# Reshaping a nanobody's loops against BolA

The surface that this nanobody covered on BolA, a cell division protein from Gammaproteobacteria, had two parts: a stretch of β-sheet and the helical C-terminal end of the chain. Both offered a mixture of aromatic, polar and charged side chains, and the helix added several aliphatic ones.

Target sequence: MEIDDVKNLIVRQVPDAEIYVQGEGCNFSVDVISESFSGISKLNRQKKVLSAIKDQLATGEIHAMSVKAFTPEEWKALTLVSIQ

Starting nanobody: QVQLQESGGGLVQAGGSLRLSCAASGSTSSIIAMGWYRQAPGKQRELVAHSFNGGSTIYADSVKGRFTISRDNAKNTVYLQMNSLKPEDTAVYYCNAVQLLPFVRVYHYWGQGTQVTVSS

Predicted starting complex, target first:
């Protein structure tokens, strides 16, 4: 299953998202950035993203997916350098 | 591995302008943000401006309205247009690139720095 296929599935559930997919074969690491996650718990964010690929998990097209979901503000804070 | 090369630094009179460039080469496909930090003698390195893949930017309060960051993704190059320069802007300016790694890890690459000196 290709990276672009994974991105397209996730966009169905989170249409405005900036999505980063890394992995090969059937194991993927996904970071999803969307303002729509504002006010939503980390668990419920993960559930929303994972719901997009439930069928592929069931068929084995995807064996494992690690999901991290962020608001844009949370994402920026993670990527900036923390000076000592 | 990512290599960063800064250029465009130099000596300029207060009120003048400089344009810094930073070209990224190597394994650039996973870079998600590029930006500029600076360090004056005796001070800690501080953020100047940062550009993110989603198109958003961040500026330090001290440079807002004077500096503009821009990015050419096709060339993996980030630019800093510095206008209305002040002696306080004197520092070594470092390019930074942020590489995304699996499981929300990031790795930072740094250039060697380019000196900007603003005389009064």
């Amino acid at each position: 299953m290709e990276i672009d296929d994974v991105k397209n599935l996730i966009v169905r559930q989170v249409p405005d998202a900036e999505i980063y997919v890394q992995g090969e074969g059937c194991n993927f690491s996904v970071d999803v950035i969307s303002e729509s996650f504002s006010g939503i718990s980390k668990l419920n964010r993960q559930k929303k993203v994972l719901s997009a690929i439930k069928d592929q998990l069931a068929t084995g097209e995807i064996h494992a997916m690690s999901v991290k979901a962020f608001t844009p503000e949370e994402w920026k804070a993670l990527t900036l350098v923390s000076i000592q | 591995q990512v290599q960063l090369q800064e250029s465009g630094g130099g000596l300029v009179q207060a009120g003048g302008s400089l344009r810094l460039s930073c070209a990224a080469s190597g394994s650039t496909s996973s870079i998600i943000a590029m930006g500029w930090y600076r360090q004056a003698p005796g001070k800690q390195r501080e953020l100047v401006a940062h550009s993110f893949n989603g198109g958003s930017t961040i500026y330090a309060d001290s440079v807002k309205g004077r500096f503009t960051i821009s990015r050419d993704n096709a060339k993996n190059t980030v630019y800093l247009q510095m206008n209305s320069l002040k002696p306080e802007d004197t520092a070594v300016y470092y390019c930074n690139a942020v590489q995304l790694l699996p499981f929300v890890r990031v790795y930072h690459y740094w250039g060697q720095g380019t000196q900007v000196t603003v005389s009064s």

Every structure and outcome described here came from computation, with no affinity ever measured. Each round made one or two swaps in the parent, meaning the best design up to that point. Residues are numbered sequentially along each chain, not by an antibody scheme, and belong to the nanobody unless assigned to the target.

## Round 1: I32L and V104I

Combining I32L in CDR1 with V104I in CDR3 gave a poorer predicted binder. Both swaps were conservative, one moving a branch point and the other adding a carbon. Neither parent nor variant could be placed reliably on BolA, so there were no contacts to explain the loss or divide the blame.

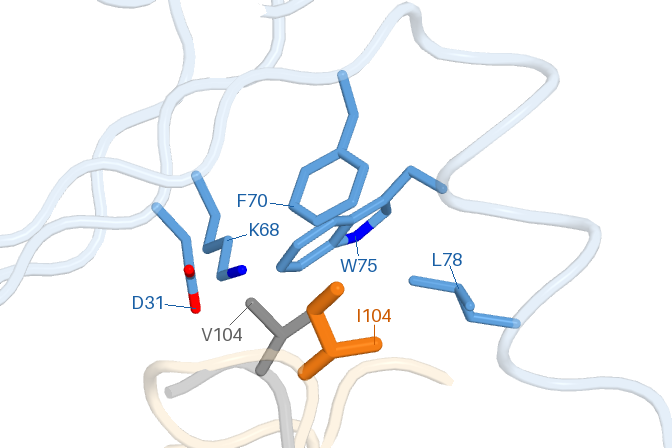
V104I near the target's K68, F70 and W75, with the old side chain gray, the new one orange and target residues blue. These views use one predicted model apiece and draw its polar contacts as dashes; only those that persist from model to model count as bonds in the text.

## Round 2: L101Y and V104I

With L101Y and V104I, both in CDR3, predicted binding stayed about the same. Tyrosine brought a ring and a hydroxyl to the loop, but the nanobody's position on the target remained uncertain. The starting design stayed on as the parent.

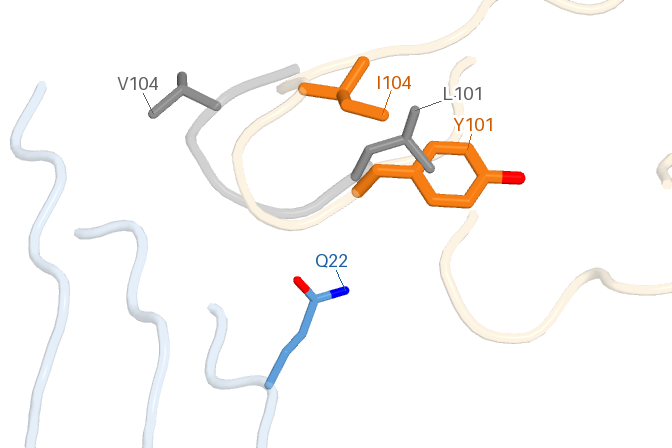
L101Y and V104I with the target's Q22, the old binder laid onto the new pose.

## Round 3: I32Y and V104Y

The pair I32Y and V104Y weakened predicted binding. Two compact, β-branched side chains had become large aromatics. Bulk may have been the trouble, but without a trustworthy model of the complex that was only a guess.

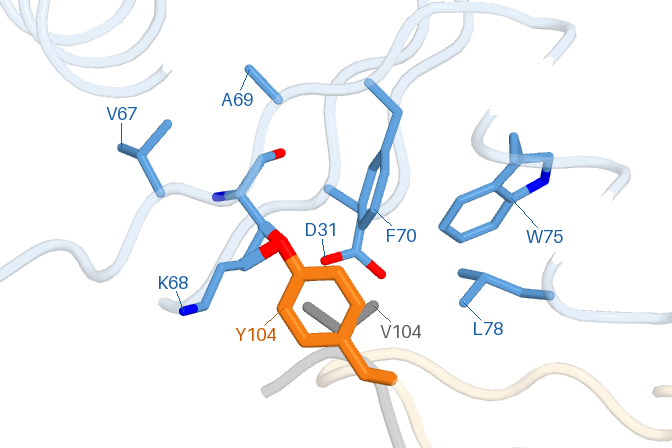
V104Y among target residues including D31, K68, F70 and W75.

## Round 4: L101S and F103S

Swapping in two serines, L101S and F103S, made little difference to predicted binding. CDR3 gave up two hydrophobic side chains for small polar ones and still had no well-defined place on BolA. Neither swap was kept.

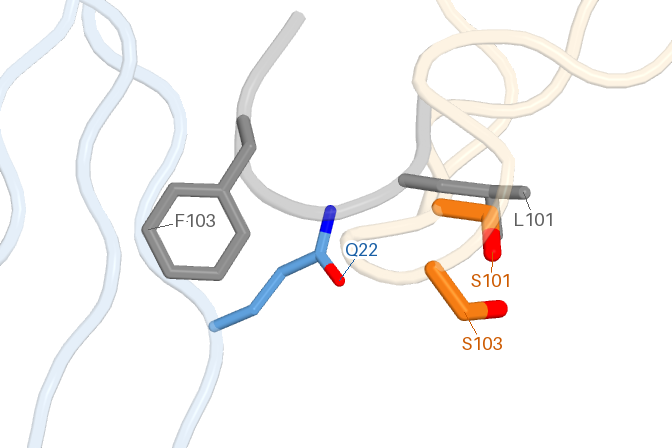
L101S and F103S with the target's Q22, the old binder superposed on the new pose.

## Round 5: S30Y

S30Y, in CDR1, produced a better predicted binder, which became the parent. For the first time the nanobody sat on the target in a well-defined way. Y30 hydrogen-bonded to the backbone of the target's V21 and lay against its Q22, both in a β-strand. Serine and tyrosine each carry a hydroxyl, but tyrosine holds it much farther out on a rigid ring, which probably let it reach the strand and add packing surface at once.

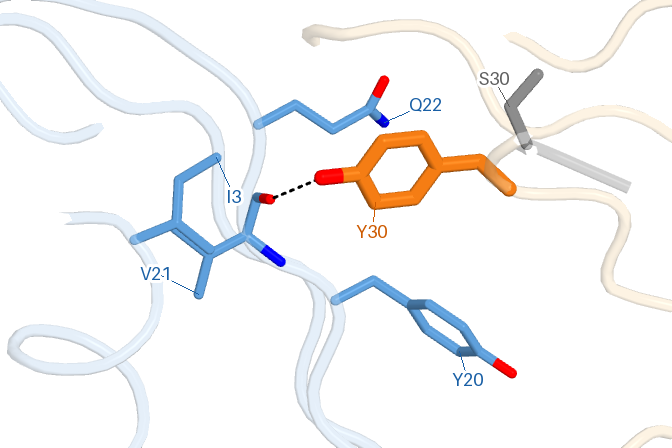
S30Y beside the target's I3, Y20, V21 and Q22.

## Round 6: V98E and P102G

Predicted binding was far weaker after V98E and P102G in CDR3. In the parent, V98 rested on the target's T79 in the helix and P102 on its Q22 in the sheet, whereas the variant had no dependable placement. A charge at a packed position could have been costly, and so could a loop loosened by trading proline for glycine. This round could not separate the two.

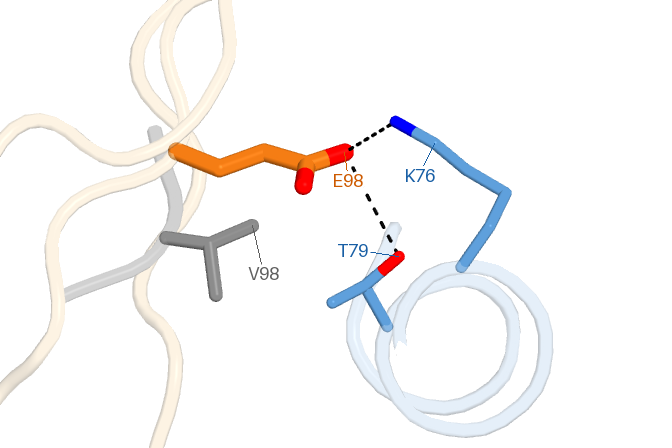
V98E near the target's K76 and T79.

## Round 7: N96D

N96D, at the base of CDR3, left predicted binding essentially unchanged and was not carried forward. Asparagine only grazed the target's V81, and aspartate did the same. With a similar shape and so little contact, the new charge apparently had little to act on.

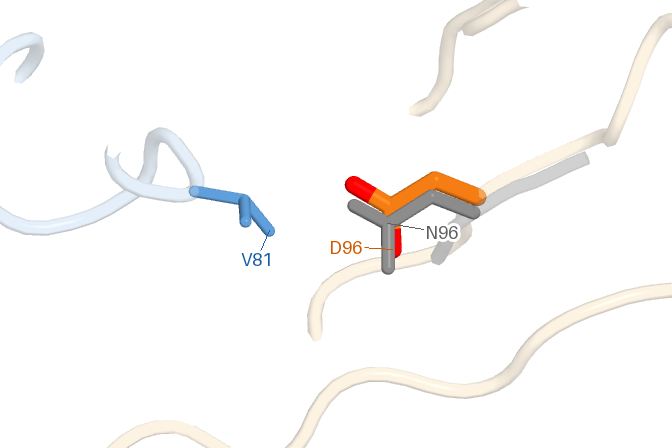
N96D next to the target's V81.

## Round 8: V98Y

On its own, V98Y made a much poorer predicted binder. Valine had sat against the target's T79, and with tyrosine the complex could no longer be modelled with confidence. The likeliest reading, also consistent with the glutamate variant, was that the space beside the helix suited a short nonpolar side chain.

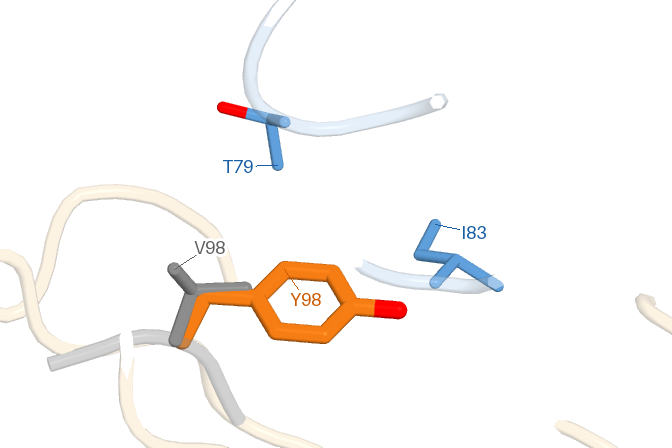
V98Y with the target's T79 and I83.

## Round 9: V106F

V106F in CDR3 made predicted binding far stronger, and this design took over as the parent. Valine had only brushed the target's L78, while phenylalanine lay against its W75, L78 and S82. Residues spaced three or four apart share a face of a helix, and the ring seemed large enough to span a patch that valine could hardly reach.

The interface also shifted elsewhere. In CDR2, H50, F52 and I58 gained packing against the target's I83, T79 and L80, respectively. I32 lost touch with the target's T79, and framework residue Y37 gave up both its packing and its hydrogen bond with the target's V81. Some of the gain may therefore have come from a resettling around the helix.

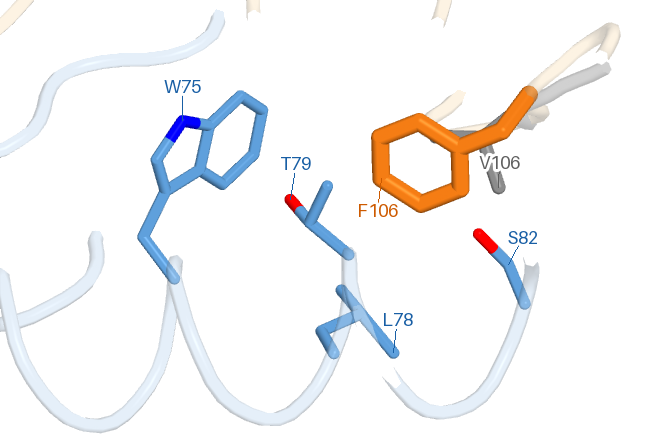
V106F with the target's W75, L78, T79 and S82.

## Round 10: I32V

Trimming CDR1 with I32V gave a predicted binder about as good as the parent. Isoleucine had touched the target's Y20 and W75, and the shorter valine kept only Y20. That particular contact with W75 thus appeared dispensable, though the parent retained isoleucine.

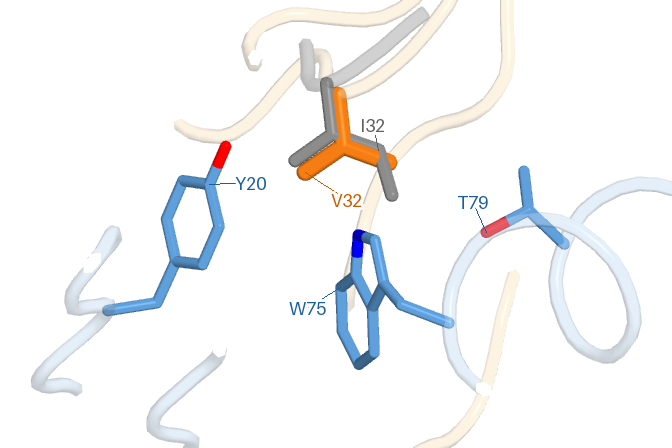
I32V near the target's Y20, W75 and T79.

## Round 11: G54R

Predicted binding hardly moved with G54R in CDR2. Glycine had made only glancing contact with the target's E18, whereas arginine leaned on it and hydrogen-bonded to the backbone of the target's D16. Elsewhere, F103 picked up the target's S29, while I58 came away from its L80. The gains may have been offset by that loss or by the cost of ordering a long, flexible side chain. Glycine stayed.

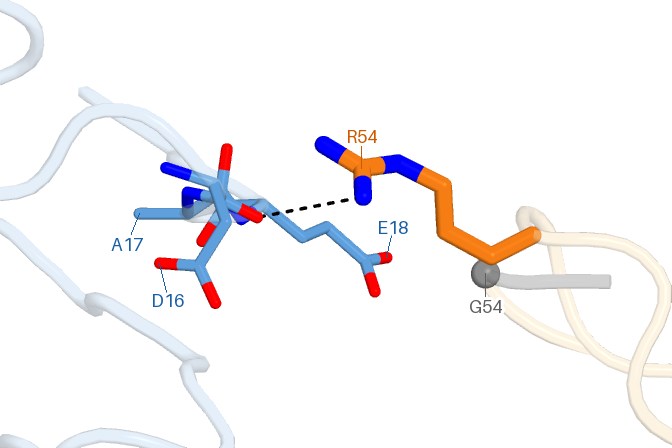
G54R alongside the target's D16, A17 and E18.

## Round 12: I58E and L101F

Together, I58E in CDR2 and L101F in CDR3 strengthened predicted binding, and both passed into the new parent. I58 had rested on the target's K76 and L80. Glutamate kept the leucine contact and formed a salt bridge with the lysine, a sensible match for a spot where a charge adjoined a nonpolar side chain. Backbone hydrogen bonds also appeared from G54, T57 and L100 to the target's E18, K76 and Q22, respectively.

Position 101 merely skimmed the target's Q22, whether leucine or phenylalanine. The contacts therefore pointed toward E58, but neither swap was tested alone, so the credit remained with the pair.

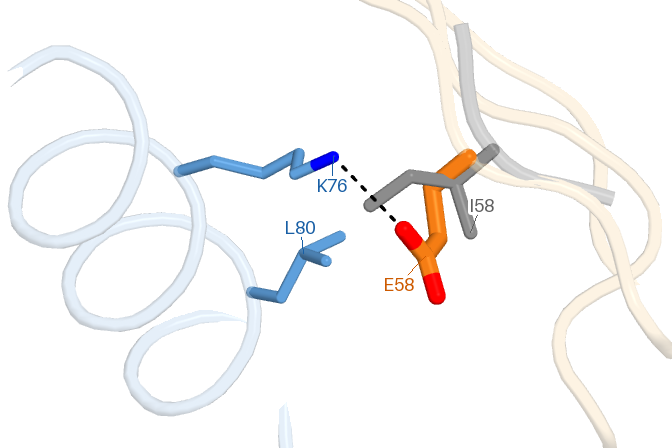
I58E with the target's K76 and L80.

## Round 13: Y30T

Y30T yielded a poorer predicted binder. Tyrosine had packed against the target's V21 and Q22 and hydrogen-bonded to the V21 backbone, while threonine managed only a faint contact with Q22. As with the original serine, a hydroxyl on a short side chain seemed unable to reach the strand.

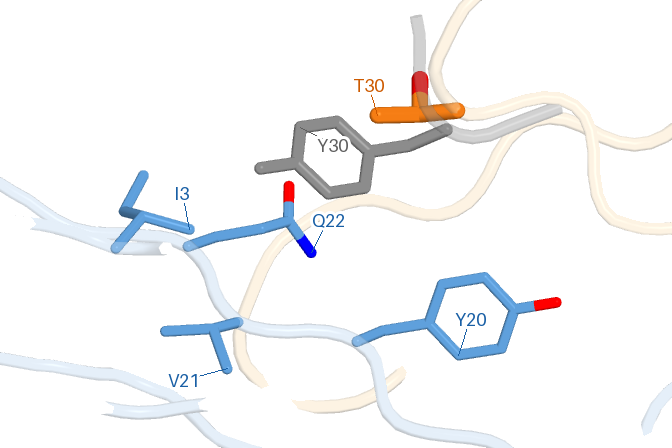
Y30T beside the target's I3, Y20, V21 and Q22.

## Round 14: Y30G

Removing the side chain with Y30G also left predicted binding weaker. The hydrogen bond and packing on the strand disappeared, and glycine made no consistent contact with BolA. Three small residues had now fallen short of tyrosine, suggesting that its reach mattered, though the roles of ring and hydroxyl were not separated.

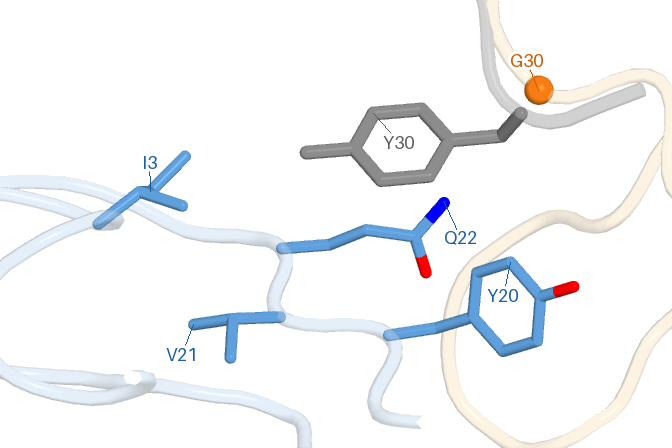
Y30G near the target's I3, Y20, V21 and Q22.

## Round 15: F106W

With F106W, the design was a far poorer predicted binder. Tryptophan kept the contacts with the target's W75, L78 and S82 but lost its T79. In addition, V104 left the target's W75, and G54 lost its backbone hydrogen bond to the target's E18. New packing by L100 and F103 on the target's D31 and S29 did not compensate. The larger ring may have nudged the nanobody out of its fit, although these modest changes only partly explained so large a drop.

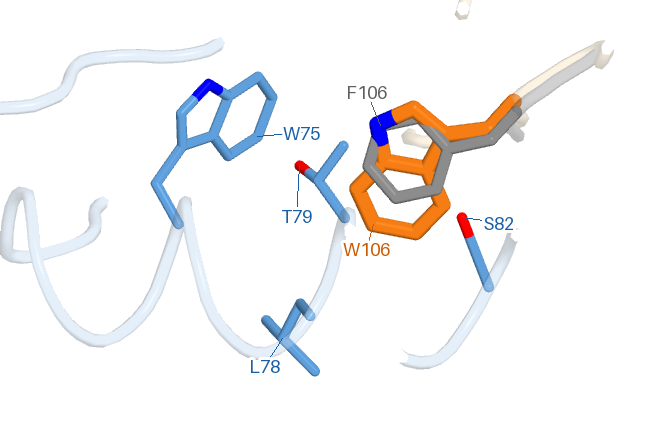
F106W with the target's W75, L78, T79 and S82.

## Round 16: I32W

I32W sharply weakened predicted binding. Isoleucine had nestled against the target's Y20 and W75, and with tryptophan the nanobody lost its well-defined placement. Crowding was the probable cause. Valine had been tolerated, while leucine and tyrosine had appeared in poorer double swaps, all compatible with a preference for a compact, β-branched residue.

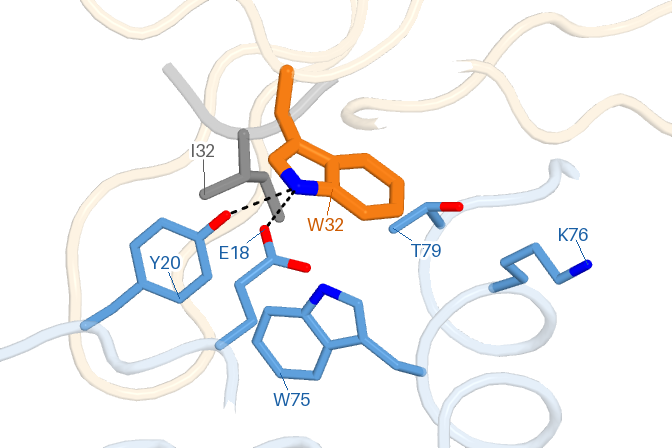
I32W among the target's E18, Y20, W75, K76 and T79.

## The design with S30Y, I58E, L101F and V106F

The best design overall came from round 12. It was a far better predicted binder than the start, with a confidently modelled interface.

Final nanobody: QVQLQESGGGLVQAGGSLRLSCAASGSTSYIIAMGWYRQAPGKQRELVAHSFNGGSTEYADSVKGRFTISRDNAKNTVYLQMNSLKPEDTAVYYCNAVQLFPFVRFYHYWGQGTQVTVSS

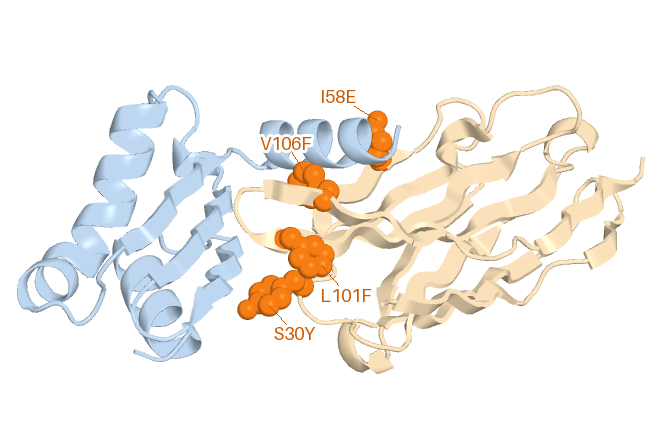
The whole final complex, with the target pale blue, the binder pale orange and side chains that differ from the start as orange spheres.

## What the predictions favored against BolA

The predictions favored a binder that held both sheet and helix. On the sheet, that meant a tyrosine at position 30, long enough to reach the target's V21 backbone. On the helix, it meant phenylalanine at 106, where valine seemed too small and tryptophan too large. Glutamate at 58 complemented the target's K76, though its predicted benefit was seen only together with F101.

Unchanged residues carried much of the remaining interface. I32 and L100 each touched the target's Y20 and W75, F52 and V98 lay along the helix, and Y37, H50, H108 and W110 gathered around the target's I83. Compact nonpolar side chains were favored at 32 (isoleucine or valine) and 98 (valine).

The predictions argued against large aromatics at 32 or 98, small residues at 30, tryptophan at 106, and V98E combined with P102G. Adding charge at lightly engaged positions, as at 54 and 96, brought no predicted gain even when it created new contacts.